The target is maleate isomerase from Pseudomonadota: MTIHSLHDTTPLLVNREGLSFDIDNGIGTLANLGLLVLRTDQTIEDEFRFALPSSDVALYEARLYSDVEITPANLMKMSDEIPGTVGLLPDVAFDVIGFACTSGSLVIGEDRIAERVHEVLPSVKVTNPVTAVRAAMEALGARRMALLTPYMPEINHSLRASLMARGMDIPVMGSFHEPDDNRVARITPVSIERAILELGSSDECDAVFVSCTSMRVARIVEQVEAKLGKPVTSSNHALAWHMLRLAGYSQPMPGLGQLFTLPGG

The starting binder is a nanobody, numbered sequentially along its chain: QVQLVQSGGGLVQAGGSLRLSCAASVRDLIIFAMGWYRQAPGKQRELVADILREGITAYADSGKGRFTISRDNAKNTVYLQMNRLKPEDTAVYYCHAIWNISHQKSAWGQGTQVTVSS

Here is the predicted structure of the unmutated complex.
Amino acid sequence: MTIHSLHDTTPLLVNREGLSFDIDNGIGTLANLGLLVLRTDQTIEDEFRFALPSSDVALYEARLYSDVEITPANLMKMSDEIPGTVGLLPDVAFDVIGFACTSGSLVIGEDRIAERVHEVLPSVKVTNPVTAVRAAMEALGARRMALLTPYMPEINHSLRASLMARGMDIPVMGSFHEPDDNRVARITPVSIERAILELGSSDECDAVFVSCTSMRVARIVEQVEAKLGKPVTSSNHALAWHMLRLAGYSQPMPGLGQLFTLPGG
Amino acid sequence: QVQLVQSGGGLVQAGGSLRLSCAASVRDLIIFAMGWYRQAPGKQRELVADILREGITAYADSGKGRFTISRDNAKNTVYLQMNRLKPEDTAVYYCHAIWNISHQKSAWGQGTQVTVSS
Repeated sequence: MTIHSLHDTTPLLVNREGLSFDIDNGIGTLANLGLLVLRTDQTIEDEFRFALPSSDVALYEARLYSDVEITPANLMKMSDEIPGTVGLLPDVAFDVIGFACTSGSLVIGEDRIAERVHEVLPSVKVTNPVTAVRAAMEALGARRMALLTPYMPEINHSLRASLMARGMDIPVMGSFHEPDDNRVARITPVSIERAILELGSSDECDAVFVSCTSMRVARIVEQVEAKLGKPVTSSNHALAWHMLRLAGYSQPMPGLGQLFTLPGG
Repeated sequence: QVQLVQSGGGLVQAGGSLRLSCAASVRDLIIFAMGWYRQAPGKQRELVADILREGITAYADSGKGRFTISRDNAKNTVYLQMNRLKPEDTAVYYCHAIWNISHQKSAWGQGTQVTVSS
């Protein structure tokens, strides 16, 4: 065996200019989806990897600047960042843009988010976790939701009030009371399933909504629904479903629970 | 660090009125929700009233019809008007503010004693 070090002066021995090629339509032949993701989110990509059907539905992402503290300057900056963040997405024909921030959607407003996206992509359909879960409840025929969160009690009361103001009736609520974002992302799917079954068994609700993009839910929805006998969704699961339906992908999808069998609106 | 500074409270006879006030120390912070909780000795802290930035309110049954919550978003200040006070309203009252749900950023006020004598 002979080993020697090659230096950077290797002569060019073969060069074939003008190689022939053909062009096709690339990936995303059924839909092009754009997702604006908080820089701190460590869960949503894996949830969408499971929920999207194939590379025929292409997903492109850009990270929104997000400060931990929401101030008038930071909220205005986040809202002002939306057009610039959309501009970081590739130059493809987008069918739908998803704004993946529940907190930002409640503070900025669903309509205002759509307006800021439309400054760059005037004709694109726009959704977010609040808009998506409301559409999911309507499609499921769910009228009384159990709300599962990881948050401390005082956060939950205000979150519930905000969701109810947006047309969601929430008579049942439960929470893990975990204040650390990184620990929330690591709550096991087995623990989440157990909590969904506990809350959803109440006669006072007809569906379960898991409100937090950091909790891993999409992969367990079908098995939990089979045990519970009621529909289950989450912020990520509903957002993925709604983006697919808005893009015109209405085929029922197995393995993703009841919501993904519905055509939506 | 966000500090909530409470004022108001004190001793009042049954049937009387008090107004509680709570201001956030940071004037440029968008506060999603503000509210009032109370804790009587030996009891858990309980919600009294809550108000969202857009003005949507919620009231616990114990004070419904007697208590009114309001807020001034420009001053980041929340108020609780308590009318027709009863001895069972005696508690330490705490204000609470939330500015980030996802990261669970919130703060409590220092508490103010409300004592309702019969």

All structures and changes in binding described here are computed predictions, not measurements.

Is the binder mutation I101->R a predicted upgrade or downgrade? A large downgrade. In the starting design, our first reference, this CDR3 isoleucine rests against the target's Y151 and I155. The arginine variant has no reliable pose, plausibly because a long, charged side chain suits that hydrophobic surface poorly.

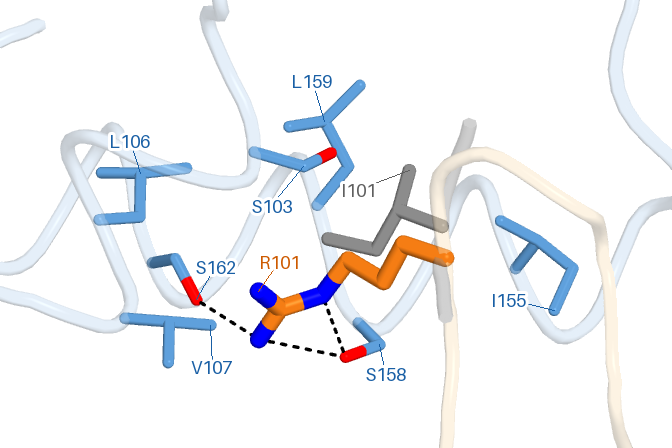
I101->R near target I155 and L159, with the old side chain gray, the new one orange and target residues blue. These views use one predicted model apiece and draw its polar contacts as dashes; some don't hold up in repeat predictions, and the text doesn't count them.

Is L29->K + A33->L + S106->T predicted to be better, worse or tied? Much worse. In CDR1, L29 lies against target I70 and A33 grazes target S158, while S106 in CDR3 brushes target E154 and I155. The variant cannot be placed confidently. Charge beside I70 or crowding at the other positions could be responsible, but the trial does not separate them.

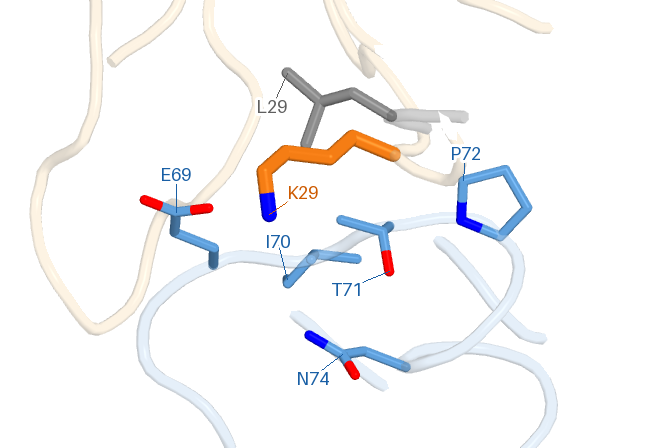
L29->K near target E69, I70 and T71, with the variant laid onto the reference's pose.

What is the computed verdict on D28->S + F32->W + L52->S? Unfavorable, with weaker binding. In CDR1, D28 touches target P72 and F32 covers target L106, S158 and S162. In CDR2, L52 meets target S158, A161 and S162. Serine at 52 would give up nonpolar surface against that helix, but with three mutations and an uncertain pose, none can be singled out.

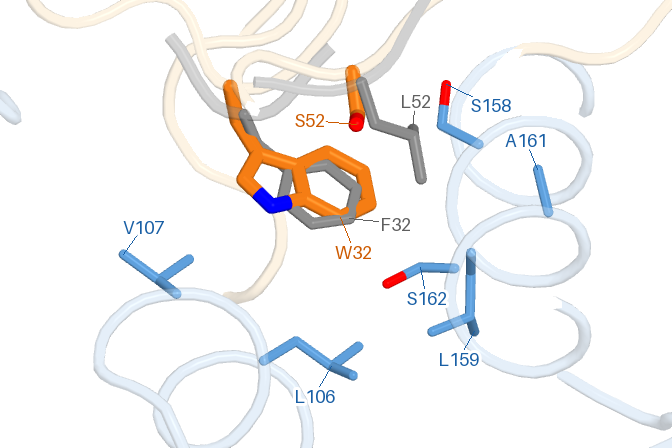
F32->W + L52->S near target L106, S158, A161 and S162.

Would H103->L hurt the binder's grip on the target? No, predicted binding holds steady. The CDR3 histidine contacts target T40, V68 and D181 and hydrogen-bonds to D181. Leucine only skims target V68, P179 and D181, while binder D28 picks up target T71. The lost hydrogen bond appears dispensable, and the reference stays.

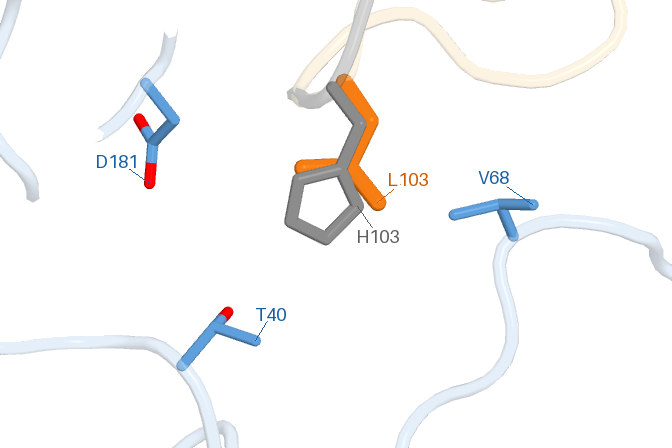
H103->L near target T40, V68 and D181.

What happens to binding with S102->A? It is predicted to stay roughly the same. Serine and alanine both make only glancing contact from CDR3 with target S103, Y151 and D181, so the hydroxyl probably contributes little. The mutation is not kept.

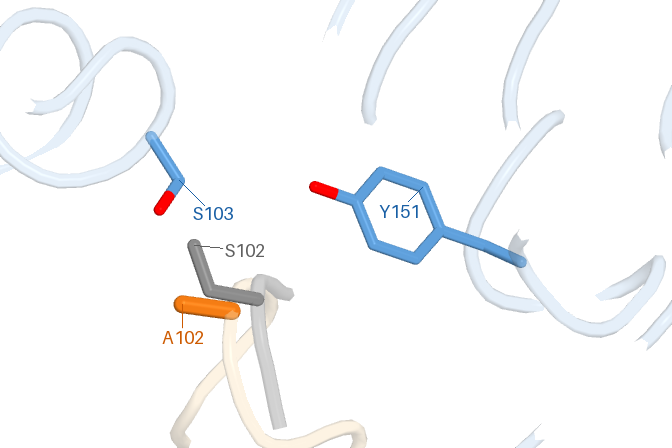
S102->A near target S103 and Y151.

Suppose F32->R were introduced: what would binding do? It is expected to weaken sharply. Phenylalanine lays a flat, nonpolar ring against target L106, S158 and S162, whereas the arginine variant yields no trustworthy pose. This partly hydrophobic patch likely offers little to compensate a buried charge.

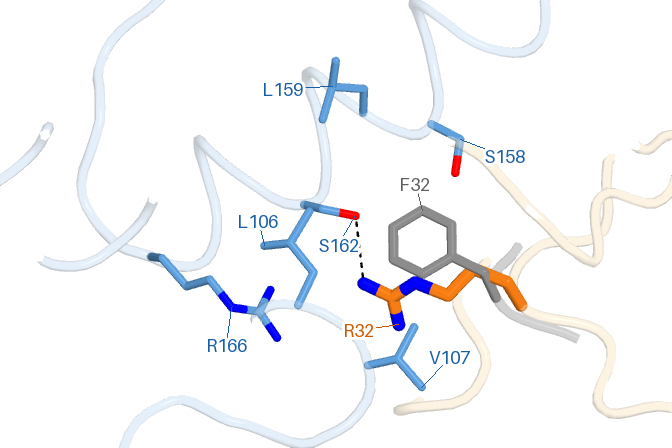
F32->R near target L106, V107, S162 and R166.

Does I56->W move the design up or down? Neither; the prediction is a sideways move. The CDR2 isoleucine touches target A165, and tryptophan reaches target A161 as well. Meanwhile, binder L52 loses target S158 and binder H103 loses target T40. There seems to be room for bulk but no net reward, so I56 stays.

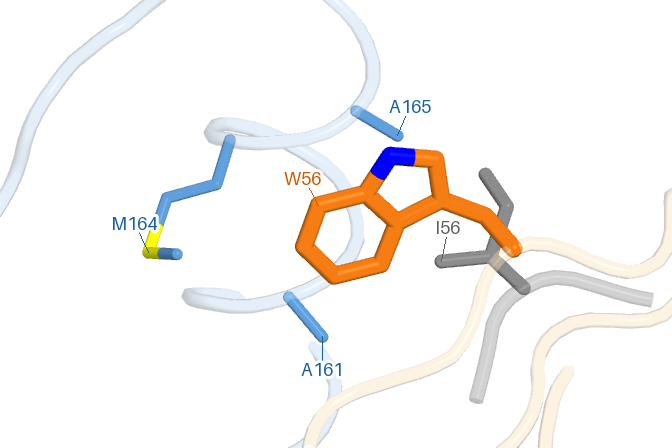
I56->W near target A161, M164 and A165.

Which tag fits D28->S + F32->L + I56->N: better, worse or tie? Worse, by prediction. The original residues meet the target at P72, the L106 patch and A165, respectively, and the variant's placement is unresolved. A smaller side chain at 32 and a polar one at 56 could each reduce hydrophobic contact. D28->S has now been in two losing combinations, but never tested alone.

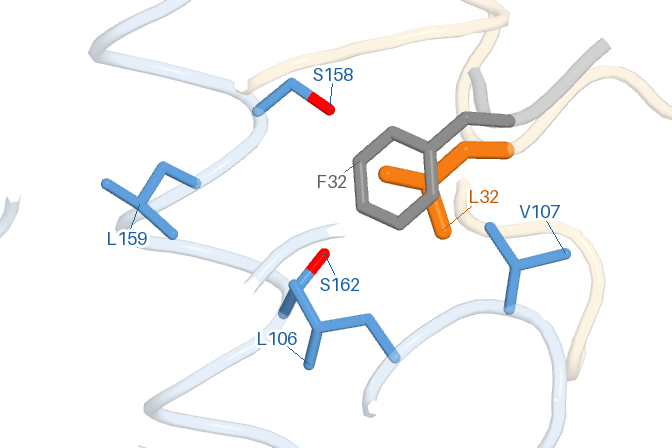
F32->L near target L106, V107, S158 and S162.

What is the binding verdict on D50->V? Favorable, with stronger predicted binding. The CDR2 aspartate hydrogen-bonds to target S158. Valine sits against that serine instead, and binder F32 loses touch with target S162. A likely explanation is that the hydrogen bond did not repay the cost of stripping water from a carboxylate, a cost valine avoids. This variant becomes the reference.

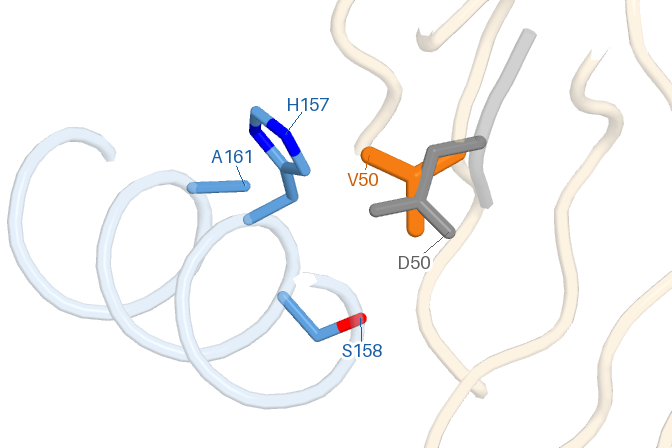
D50->V near target H157, S158 and A161.

Would L29->V + I101->F + Q104->V hurt binding? Yes, the predicted loss is large. L29 contacts target I70, and I101 fits against target S103, Y151 and I155. Q104, also in CDR3, lies along target Y151, I155 and P179 and hydrogen-bonds to the backbone of target M152 and E178. Valine's side chain cannot make such bonds, and phenylalanine may crowd position 101. No dependable pose emerges, and the individual costs are unknown.

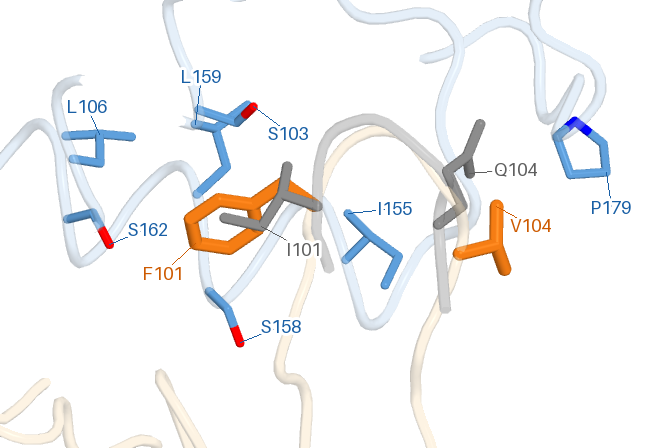
I101->F + Q104->V near target S103, I155, L159 and P179.

What happens if we go with V50->K? Predicted binding gets much weaker. Valine nestles against target S158, while the lysine variant finds no convincing pose. Since valine outperforms both aspartate and lysine, this spot seems to prefer a compact, neutral residue to either charge, though lysine's length may also matter.

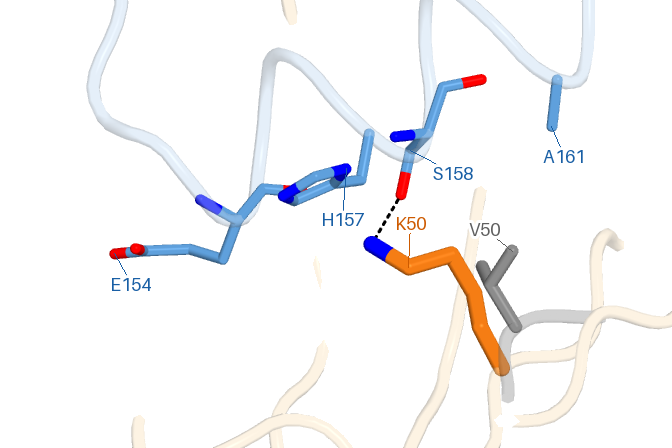
V50->K near target E154, H157, S158 and A161.

Suppose the binder carried H96->N: how would it fare? Binding would likely improve. Both residues contact target E154 from the base of CDR3, but their neighbors change. Binder I98 and S106 now press against E154, with S106 adding a hydrogen bond, while binder L52 loses target S158. The smaller asparagine may let the loop settle around the glutamate. The new reference carries D50->V + H96->N.

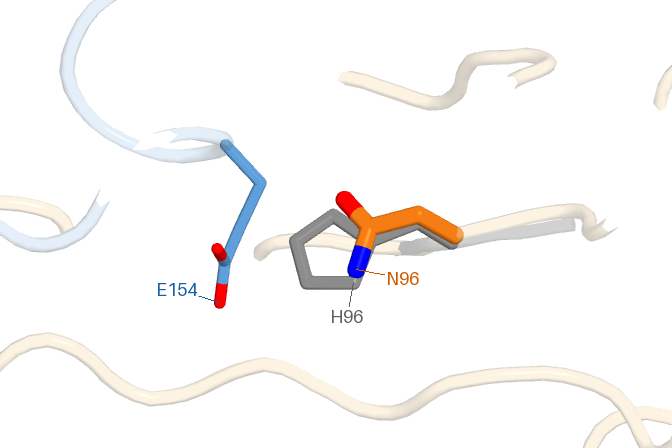
H96->N beside target E154.

Is L29->Y an upgrade or a downgrade? A predicted downgrade. In this reference, L29 leans on target E69. Tyrosine meets target I70 and T71 instead, while binder F32 loses target S158 and binder S106 no longer sits snugly against target E154. The larger ring may nudge the binder away from the target helix, so leucine stays.

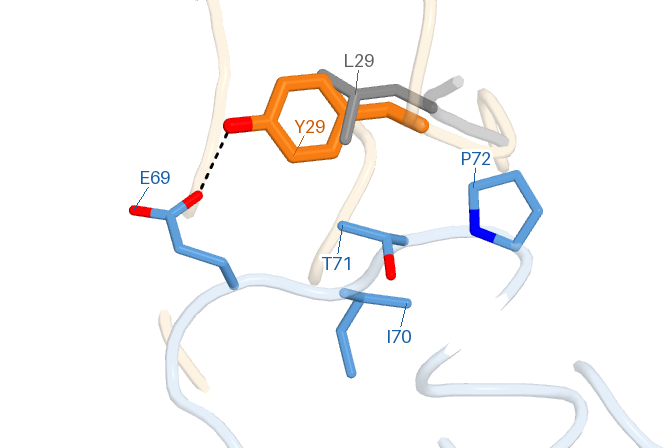
L29->Y near target E69, I70, T71 and P72.

How should F32->W + N96->H + H103->K be tagged: better, worse or tie? Better, in the prediction. Where F32 touches target L106 and S158, tryptophan spans target V107, S158 and S162. The restored H96 keeps contact with target E154. K103 gives up histidine's contact with target V68 and hydrogen bond to target D181, and lies against target D67, a plausible charge match. Elsewhere, binder L52 trades target A161 for S158, binder I98 loses target E154, and binder I101 loses target I155.

The broader ring may fill its patch better, but no mutation can take the credit alone, and F32->W also appeared in a losing combination. This variant becomes the reference, with V50 retained.

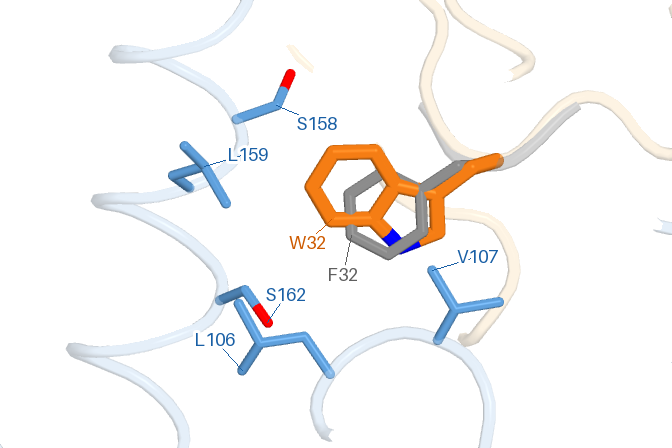
F32->W near target L106, V107, S158 and S162.

What is the verdict on W32->R? Strongly unfavorable for predicted binding. Of tryptophan's contacts with target V107, S158 and S162, arginine keeps only V107, and it brings its positive charge close to target R166. Binder I101 also loses target Y151, although binder L52 regains target A161. Repulsion and poorer packing could explain both this result and the earlier one for F32->R, so W32 stays.

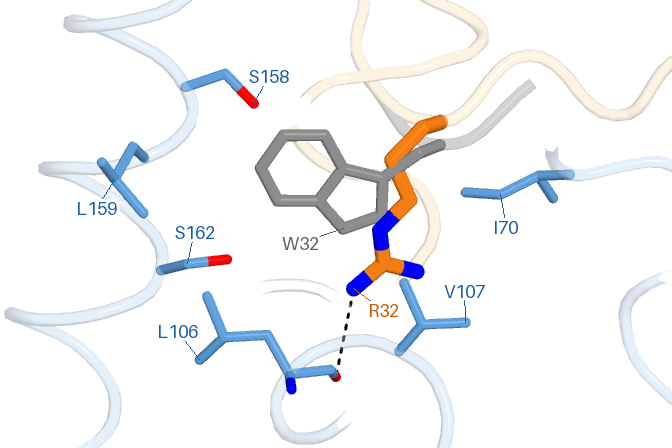
W32->R near target V107, S158 and S162.

The best design overall carries F32->W + D50->V + H103->K. It is predicted to bind far better than the start, with a confidently modeled interface.

Its sequence is: QVQLVQSGGGLVQAGGSLRLSCAASVRDLIIWAMGWYRQAPGKQRELVAVILREGITAYADSGKGRFTISRDNAKNTVYLQMNRLKPEDTAVYYCHAIWNISKQKSAWGQGTQVTVSS

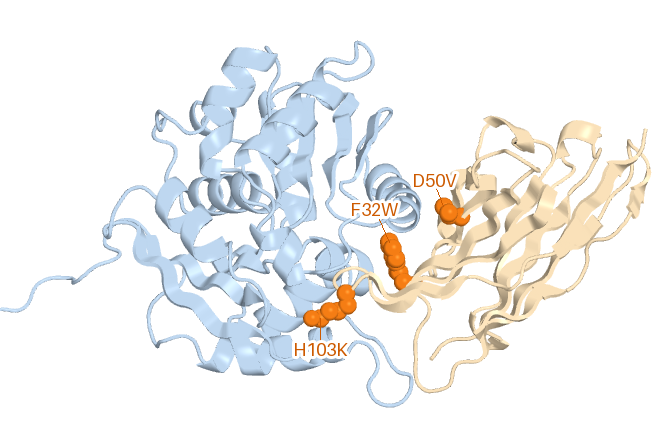
The final complex, with the target pale blue, the binder pale orange and side chains that differ from the start as orange spheres.

The predictions favor a binder that covers the target helix from E154 to R166 with largely uncharged side chains. Binder position 32 suits an aromatic ring, and 50 does best with compact, neutral valine, even though it makes no notable direct contact in the final model. Binder L52 and I56 add nonpolar cover, framework Y37, L47 and W108 gather around target E154 and H157, and binder E54 forms a salt bridge with target R166.

In CDR3, the favored designs keep isoleucine at 101 against target Y151 and glutamine at 104 for hydrogen bonds to the target backbone. In CDR1, they keep leucine at 29 and the backbone hydrogen bond between binder I30 and target I70. I30, E54 and Q104 are supported by their modeled contacts, having never been changed alone. Binder positions 56, 102 and 103 appear more tolerant, and 96 accommodates histidine or asparagine.

The predictions argue against arginine at binder positions 32 and 101, aspartate or lysine at 50, and tyrosine at 29. They favor keeping charge away from the packed surfaces and placing it where the target offers an opposite partner.